A phenylalanine on a helix sits at the heart of this binding site, its ring surrounded by side chains from a 126-residue nanobody. The target is a polymerase nucleotidyl transferase domain-containing protein from Chloroflexota, possibly just one domain of it. Every structure and outcome here is a computer model's view of the interface, with nothing measured in a lab.

Target sequence: MNFDQIRQFAPQLFKIAQKYGILKIYVFGSIARGNSTLQSDVDFLVEMQEGRSLFGIAGFGYEAEKLLGIRVDVVPLSTLVHINDQEFVVNIQKEAIAL

Starting nanobody: QVQLQESGGGLVQAGGSLRLSCAASGGISSLYGMAWFRQAPGKAREFAAGISRDGDYIDYEDSVKGRFTISRDNAKNTMYLQMNSLKPEDTAVYYCAAIVFDLDYIPRGSTGEAYWGKGTQVTVSS

Predicted starting complex, target first:
């Protein structure tokens, strides 16, 4: 699946995101770089509403997998500051594409 | 890998109470917290309640606030959901979830994962 295919699901993804307190959805990883395969995960970076817990990302991930029919990983933007690999963090921020 | 086992489901009359338990085992060093999700017939699995590893954050879906109480016994690695004033709309399979953010495990990948139990049925009759 490529970025343009995921973008066609954006209205449905935003509806799921709103249910779980997610303000913004970004795609990163191989799909954002344009080198995905048929077996590639969809990597979402999400911005949570202020004051919301992170439990909603489990719900978003589950429903997004059901919608897209492929494995989904969800990373909250707030957790990036805790990642030890700073090159990884910089690369995500450079490559992330907003839906 | 985290393994989760739910118990405590059953059939109860409206207005009644149930207490669900979820025992966690396995490597959980990067655990953010644990949560209960529920899936009513013909509906998507939805968040009900969650509790952080240290108990600092507790969150409830609006329809269960004031009726459900989530708690955790860290010594037993067990999460509980006390469900009071049960309504027929609470009928669902209740799933335990462990929410893991493994910041040391993911040098090139995702940090967010959820591990799911097999579920326990709660049925609330009118």
């Amino acid at each position: 699946m490529n970025f343009d295919q995921i973008r066609q699901f954006a209205p449905q993804l935003f509806k799921i995101a709103q249910k779980y307190g997610i303000l913004k959805i970004y795609v990163f990883g191989s799909i954002a770089r344009g080198n995905s395969t048929l077996q590639s995960d969809v990597d979402f970076l999400v911005e949570m509403q202020e004051g919301r817990s992170l439990f909603g990302i489990a719900g978003f991930g589950y429903e997004a997998e059901k919608l897209l029919g492929i494995r989904v990983d969800v990373v909250p933007l707030s957790t990036l500051v805790h990642i030890n690999d700073q090159e990884f963090v910089v690369n995500i921020q450079k490559e992330a594409i907003a839906l | 890998q985290v393994q989760l086992q739910e118990s405590g489901g059953g059939l109860v009359q409206a207005g009644g109470s149930l207490r669900l338990s979820c025992a966690a085992s396995g490597g959980i060093s990067s655990l953010y917290g644990m949560a209960w999700f529920r899936q009513a017939p013909g509906k998507a699995r939805e968040f009900a309640a969650g509790i952080s590893r240290d108990g600092d954050y507790i969150d409830y879906e609006d329809s269960v606030k004031g009726r459900f109480t989530i708690s955790r016994d860290n010594a037993k690695n067990t999460m509980y959901l006390q469900m009071n004033s049960l309504k027929p709309e609470d009928t669902a399979v209740y799933y335990c979830a462990a929410i893991v953010f493994d910041l040391d495990y993911i040098p090139r990948g995702s940090t967010g994962e959820a591990y799911w139990g097999k579920g326990t049925q709660v049925t609330v009759s009118s």

Numbering runs sequentially along each chain, without an antibody scheme. That phenylalanine is the target's Phe55, and the binder's Tyr32, Ala35, Phe47 and Ile99 all pack against it. Each variant is built on the best design so far, called the baseline, and compared with it. Substitutions are always in the binder.

Suppose serine stands in place of Thr111. Is the nanobody predicted to become a poorer binder? This CDR3 threonine only grazes the target's Val75.

Result: No, about as good as before, so the baseline stays. The serine brushes the target's Gly61, Glu65, Val72 and Asp73 without gripping any. Both side chains carry a hydroxyl, and threonine's extra methyl seems to matter little.

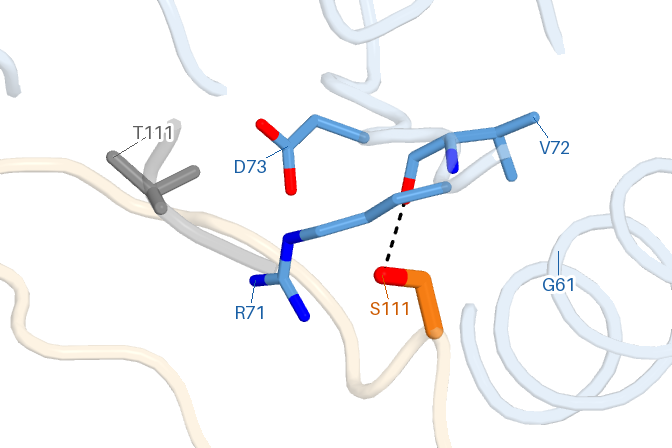
Serine (orange) in place of Thr111 (gray), with the old binder laid onto the new pose and the target's Gly61, Arg71, Val72 and Asp73 in blue. Each close-up shows one of several predicted models, with close polar atoms joined by dashes; the discussion ignores those that don't recur across predictions.

Is predicted binding preserved with asparagine in place of Tyr32? This CDR1 tyrosine hydrogen-bonds to the backbone of the target's Leu54 and packs against Leu54 and Phe55.

Result: No, it's reduced. Asparagine makes no lasting contact with the target, and the binder's Phe101 also loses its packing on Leu54. Asparagine can form hydrogen bonds, but is probably too short to reach this partner.

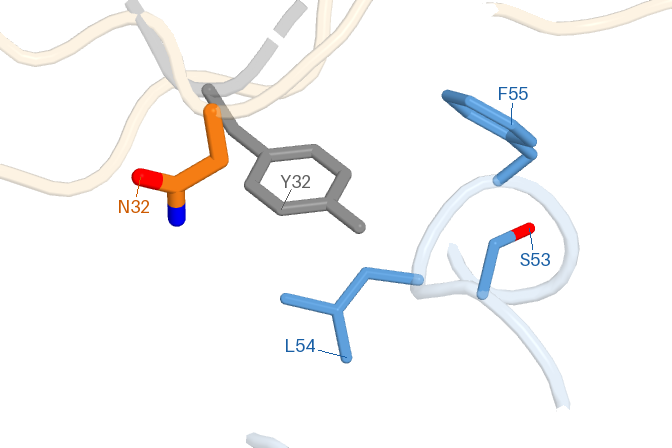
Asparagine in place of Tyr32, beside the target's Ser53, Leu54 and Phe55.

Is the modelled binder worse than the baseline with leucine in place of Tyr32 and alanine in place of Ser110? The tyrosine holds the target's Leu54 and Phe55, while the CDR3 serine skims Asp73 and Val75.

Result: Yes, it is predicted to bind worse, and no reliable arrangement of the complex emerges. Leucine's side chain cannot supply tyrosine's hydrogen bond, a plausible cause, but the two substitutions cannot be judged separately.

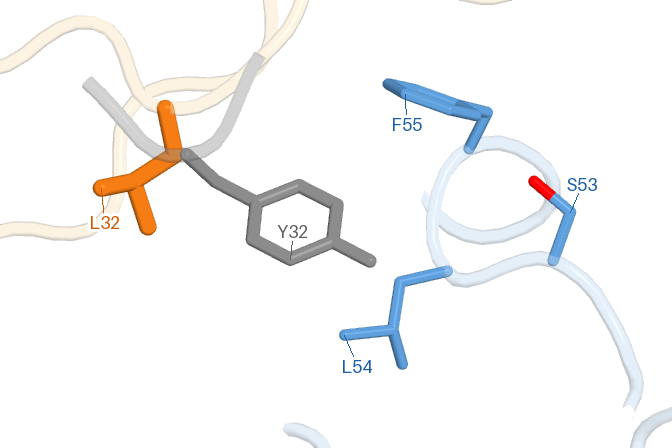
Leucine in place of Tyr32, with the target's Ser53, Leu54 and Phe55.

Is complex formation predicted to be favoured or disfavoured by proline in place of Gly33 and valine in place of Ile106? The CDR1 glycine lightly touches the target's Phe55, and the CDR3 isoleucine lightly touches Phe88.

Result: Strongly disfavoured, with the binder's placement left uncertain. Proline could distort the backbone next to Tyr32, and valine has less reach than isoleucine. Either or both may be responsible.

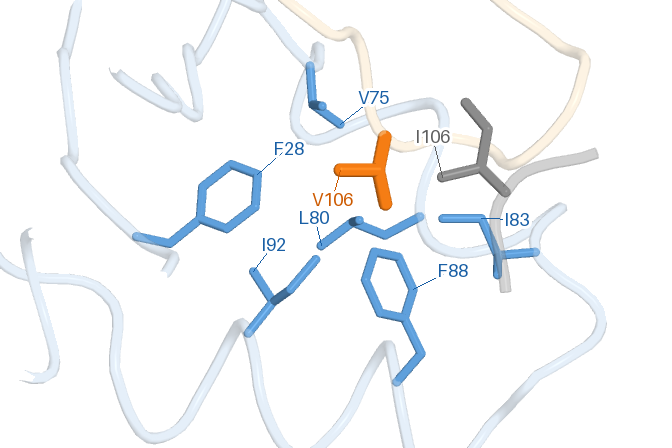
Valine in place of Ile106, laid onto the baseline's pose near the target's Phe28, Val75, Ile83 and Phe88.

What does phenylalanine in place of Ile51 do to predicted affinity? This CDR2 isoleucine makes only a glancing contact with the target's Phe55.

Result: It reduces it, and the model settles on no trustworthy pose. This position usually points into a nanobody's own core, so a larger ring may disturb the binding face from behind.

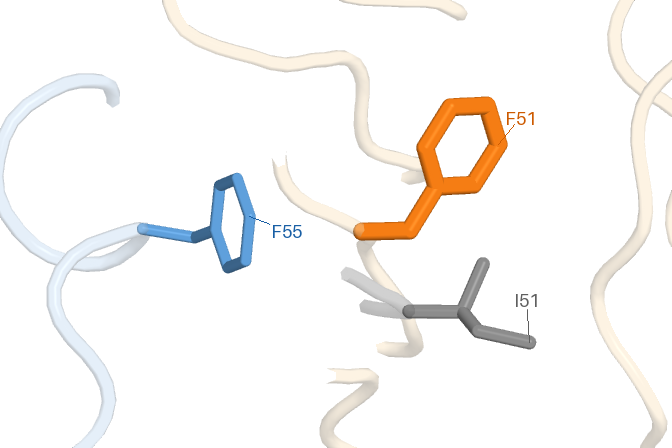
Phenylalanine in place of Ile51, near the target's Phe55.

Suppose threonine stands in place of Gly50. Would we expect a poorer binder? The glycine, in CDR2, just brushes the target's Phe55.

Result: Yes, a far poorer one in the prediction, with no dependable pose. Glycine has no side chain, and the space it leaves may be what lets the target's ring settle in.

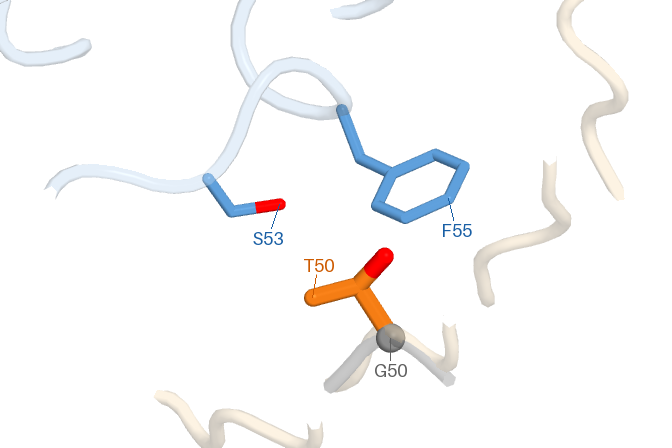
Threonine in place of Gly50, with the target's Ser53 and Phe55.

Is modelled binding preserved with glutamate in place of Asp104? This CDR3 aspartate hydrogen-bonds to Asn84, in a loop of the target.

Result: Yes, essentially preserved, and the baseline keeps its aspartate. The longer glutamate retains the charge but only grazes Asn84. That hydrogen bond apparently contributes little, perhaps because water can replace it.

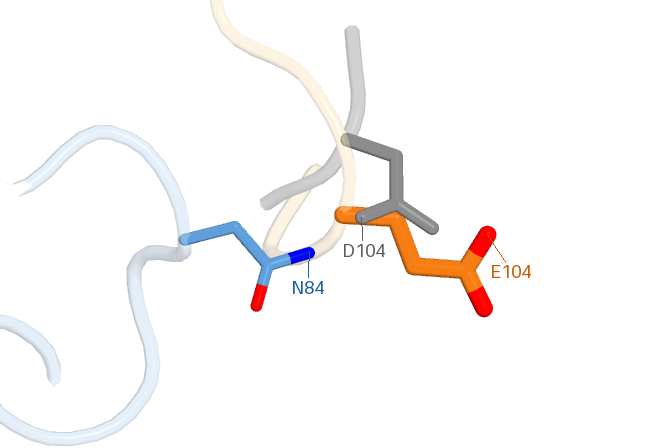
Glutamate in place of Asp104, beside the target's Asn84.

Is the nanobody expected to bind worse than the baseline with aspartate in place of Gly50? The glycine, again, sits at the edge of contact with the target's Phe55.

Result: Yes, it is predicted to bind far worse, and its position on the target becomes unclear. Charge beside a hydrophobic ring may hurt, but neutral threonine fares badly too, so crowding is the simpler explanation.

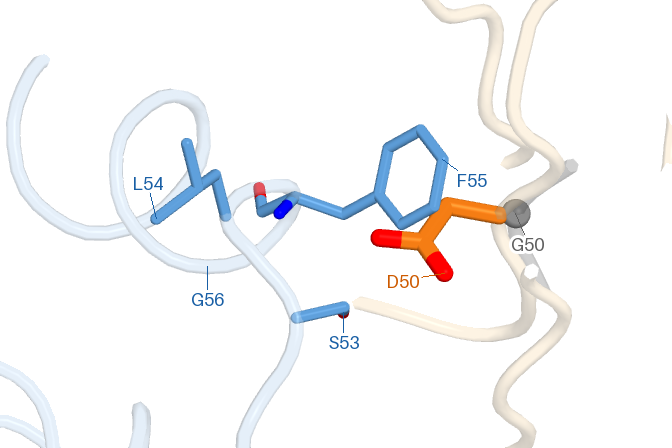
Aspartate in place of Gly50, laid onto the baseline's pose beside the target's Ser53, Leu54, Phe55 and Gly56.

Does the model favour or disfavour the complex with valine in place of Phe101? This CDR3 ring packs against the target's Leu54, Ile57 and Pro76.

Result: Neither; predicted formation is about the same, and the baseline is unchanged. Valine packs on the target's Thr79 instead, while the binder's Ile99 picks up Ile57. This hydrophobic repacking may make up for the missing ring.

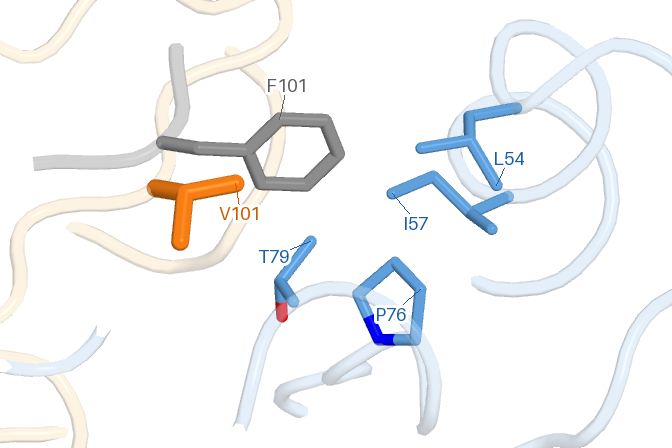
Valine in place of Phe101, among the target's Leu54, Ile57, Pro76 and Thr79.

What does isoleucine in place of the binder's Tyr57 do to computed affinity? This CDR2 tyrosine has only a faint contact with the target's Phe55.

Result: It raises it greatly, and this variant becomes the baseline. The isoleucine merely brushes the target's Ser53 and Phe55, while elsewhere the binder's Glu113 comes close to the like-charged Asp73 of the target. These contacts don't explain the gain. Possibly the smaller side chain lets its neighbours sit more comfortably.

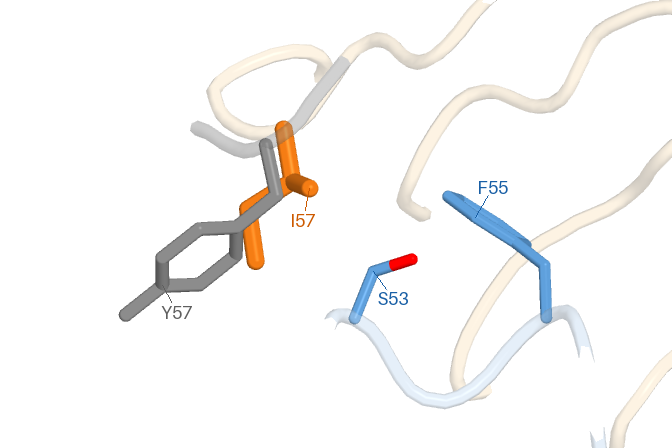
Isoleucine in place of Tyr57, near the target's Ser53 and Phe55.

Suppose methionine stands in place of Tyr32. Is a poorer binder predicted? In this baseline the tyrosine still packs on the target's Leu54 and Phe55 and bonds to Leu54's backbone.

Result: Yes, a much poorer one. Methionine finds no stable contact with the target. Length and hydrophobicity seem to be no substitute for a rigid ring tipped with a hydroxyl.

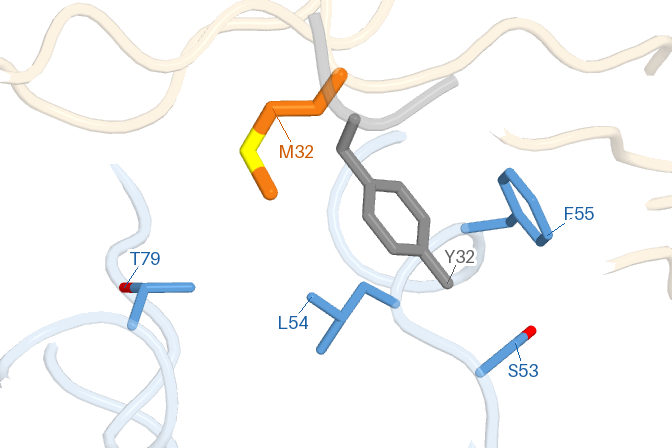
Methionine in place of Tyr32, with the target's Ser53, Leu54, Phe55 and Thr79.

Is predicted binding preserved with tyrosine in place of Ala35? In the current baseline this small CDR1 residue rests lightly against the target's Phe55.

Result: No, it's sharply reduced, and the complex has no convincing pose. As at Gly50, a larger side chain probably takes up room that the target's ring needs.

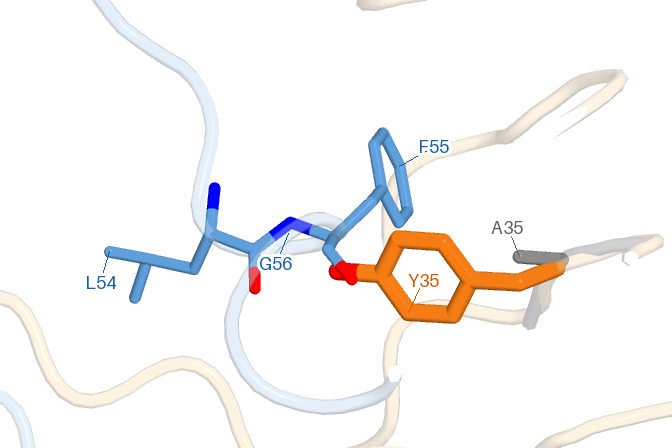
Tyrosine in place of Ala35, laid onto the baseline's pose by the target's Leu54, Phe55 and Gly56.

Is the modelled binder worse with phenylalanine in place of Ile51, now that position 57 holds isoleucine? Ile51 still only skims the target's Phe55.

Result: Yes, it is predicted to bind far worse. The new ring also just skims Phe55, so the contacts don't account for the loss. A setback on both baselines fits the idea of strain within the nanobody.

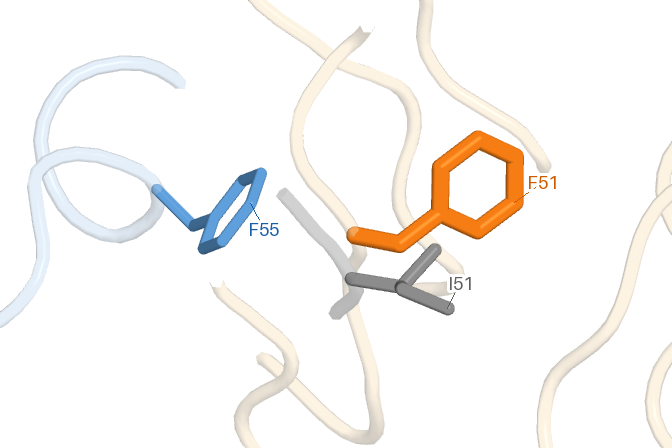
Phenylalanine in place of Ile51, shown with the target's Phe55.

Is the predicted complex favoured or disfavoured by histidine in place of Tyr32? The tyrosine provides the hydrogen bond to the target's Leu54 and the packing on Leu54 and Phe55.

Result: Heavily disfavoured. Histidine keeps only a slight touch on Leu54. It is aromatic and can hydrogen-bond, but is shorter than tyrosine. Every replacement tried here seems to lack tyrosine's combination of reach, flat surface and polar tip.

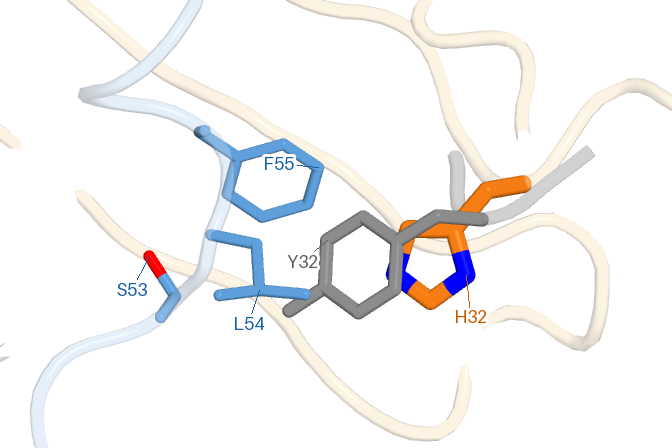
Histidine in place of Tyr32, beside the target's Ser53, Leu54 and Phe55.

What does proline in place of Leu103 do to expected affinity? This CDR3 leucine packs on the target's His82 and has a backbone hydrogen bond with Asn84.

Result: It raises it, and the proline joins the baseline. The packing on His82 goes, while the proline makes a backbone-to-backbone hydrogen bond with Asn84. Proline restricts backbone motion, so it may hold the loop in a shape suited to this contact.

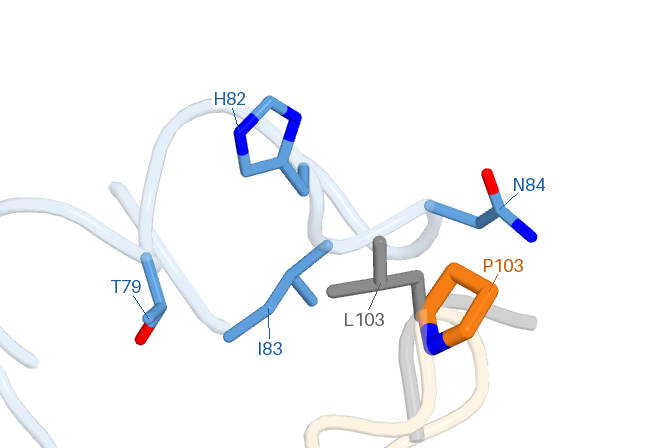
Proline in place of Leu103, with the target's Thr79, His82, Ile83 and Asn84.

Suppose serine stands in place of both Thr111 and Glu113. Would the model show a poorer binder? In CDR3, the threonine now grazes the target's Val72, Asp73 and Val74, and the glutamate has no consistent contact.

Result: No, a better one is predicted, and both serines are carried forward. Ser111 hydrogen-bonds to the target's Glu65, and Ser113 to the backbone of Val74. Removing a negative charge near the target's Asp73 may also help. Ser111 alone made little difference on the starting design, but Ser113 is never tested alone, so the credit belongs to the pair.

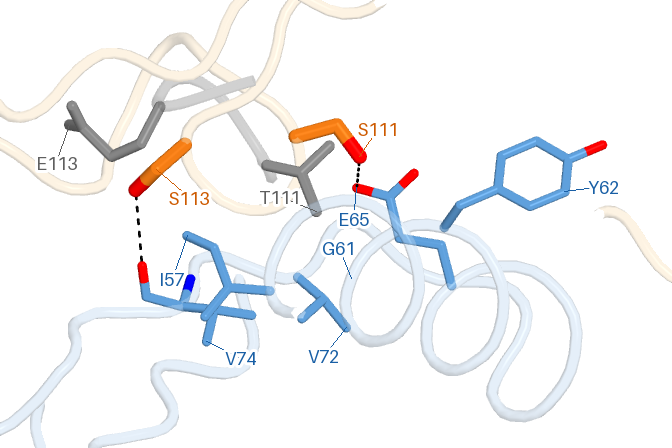
Serines in place of Thr111 and Glu113, with the target's Gly61, Glu65, Val72 and Val74.

That variant is the best overall, carrying Ile57, Pro103, Ser111 and Ser113. It is predicted to bind far better than the starting nanobody, with a confidently modelled interface.

Final sequence: QVQLQESGGGLVQAGGSLRLSCAASGGISSLYGMAWFRQAPGKAREFAAGISRDGDIIDYEDSVKGRFTISRDNAKNTMYLQMNSLKPEDTAVYYCAAIVFDPDYIPRGSSGSAYWGKGTQVTVSS

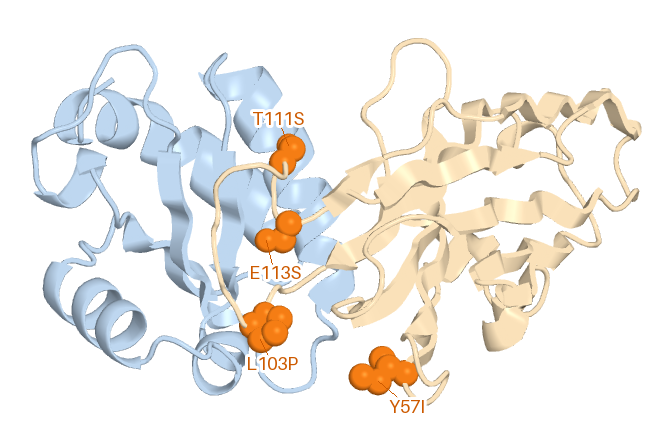
The final complex, with the target pale blue, the binder pale orange and the side chains that differ from the start as orange spheres.

So what does this target want from a binder? The predictions favour a close fit around its Leu54 and Phe55. Keep tyrosine at binder position 32 for packing and the backbone hydrogen bond. Keep Gly50 and Ala35 small, avoid phenylalanine at 51, and prefer isoleucine to tyrosine at 57. Light contact with Phe55 is no sign of spare room. The Pro33 and Val106 pairing is also best avoided.

The binder's Phe37, Phe47, Ile99, Ala114 and Trp116 supply hydrophobic packing along the target's helix from Phe55 to Tyr62. Arg45 hydrogen-bonds to the target's Tyr20 and Tyr62, and Asp59 to its Ser53, though none of these binder positions is varied here.

In CDR3, Tyr105 packs on the target's Ile83 and Phe88, and Pro107 on its Asp73. Position 101 accepts phenylalanine or valine, and 104 either acidic residue. The predictions favour proline at 103, against the target's Asn84, and small, uncharged hydroxyl side chains together at 111 and 113, where the binder meets the acidic surface around Glu65 and Asp73.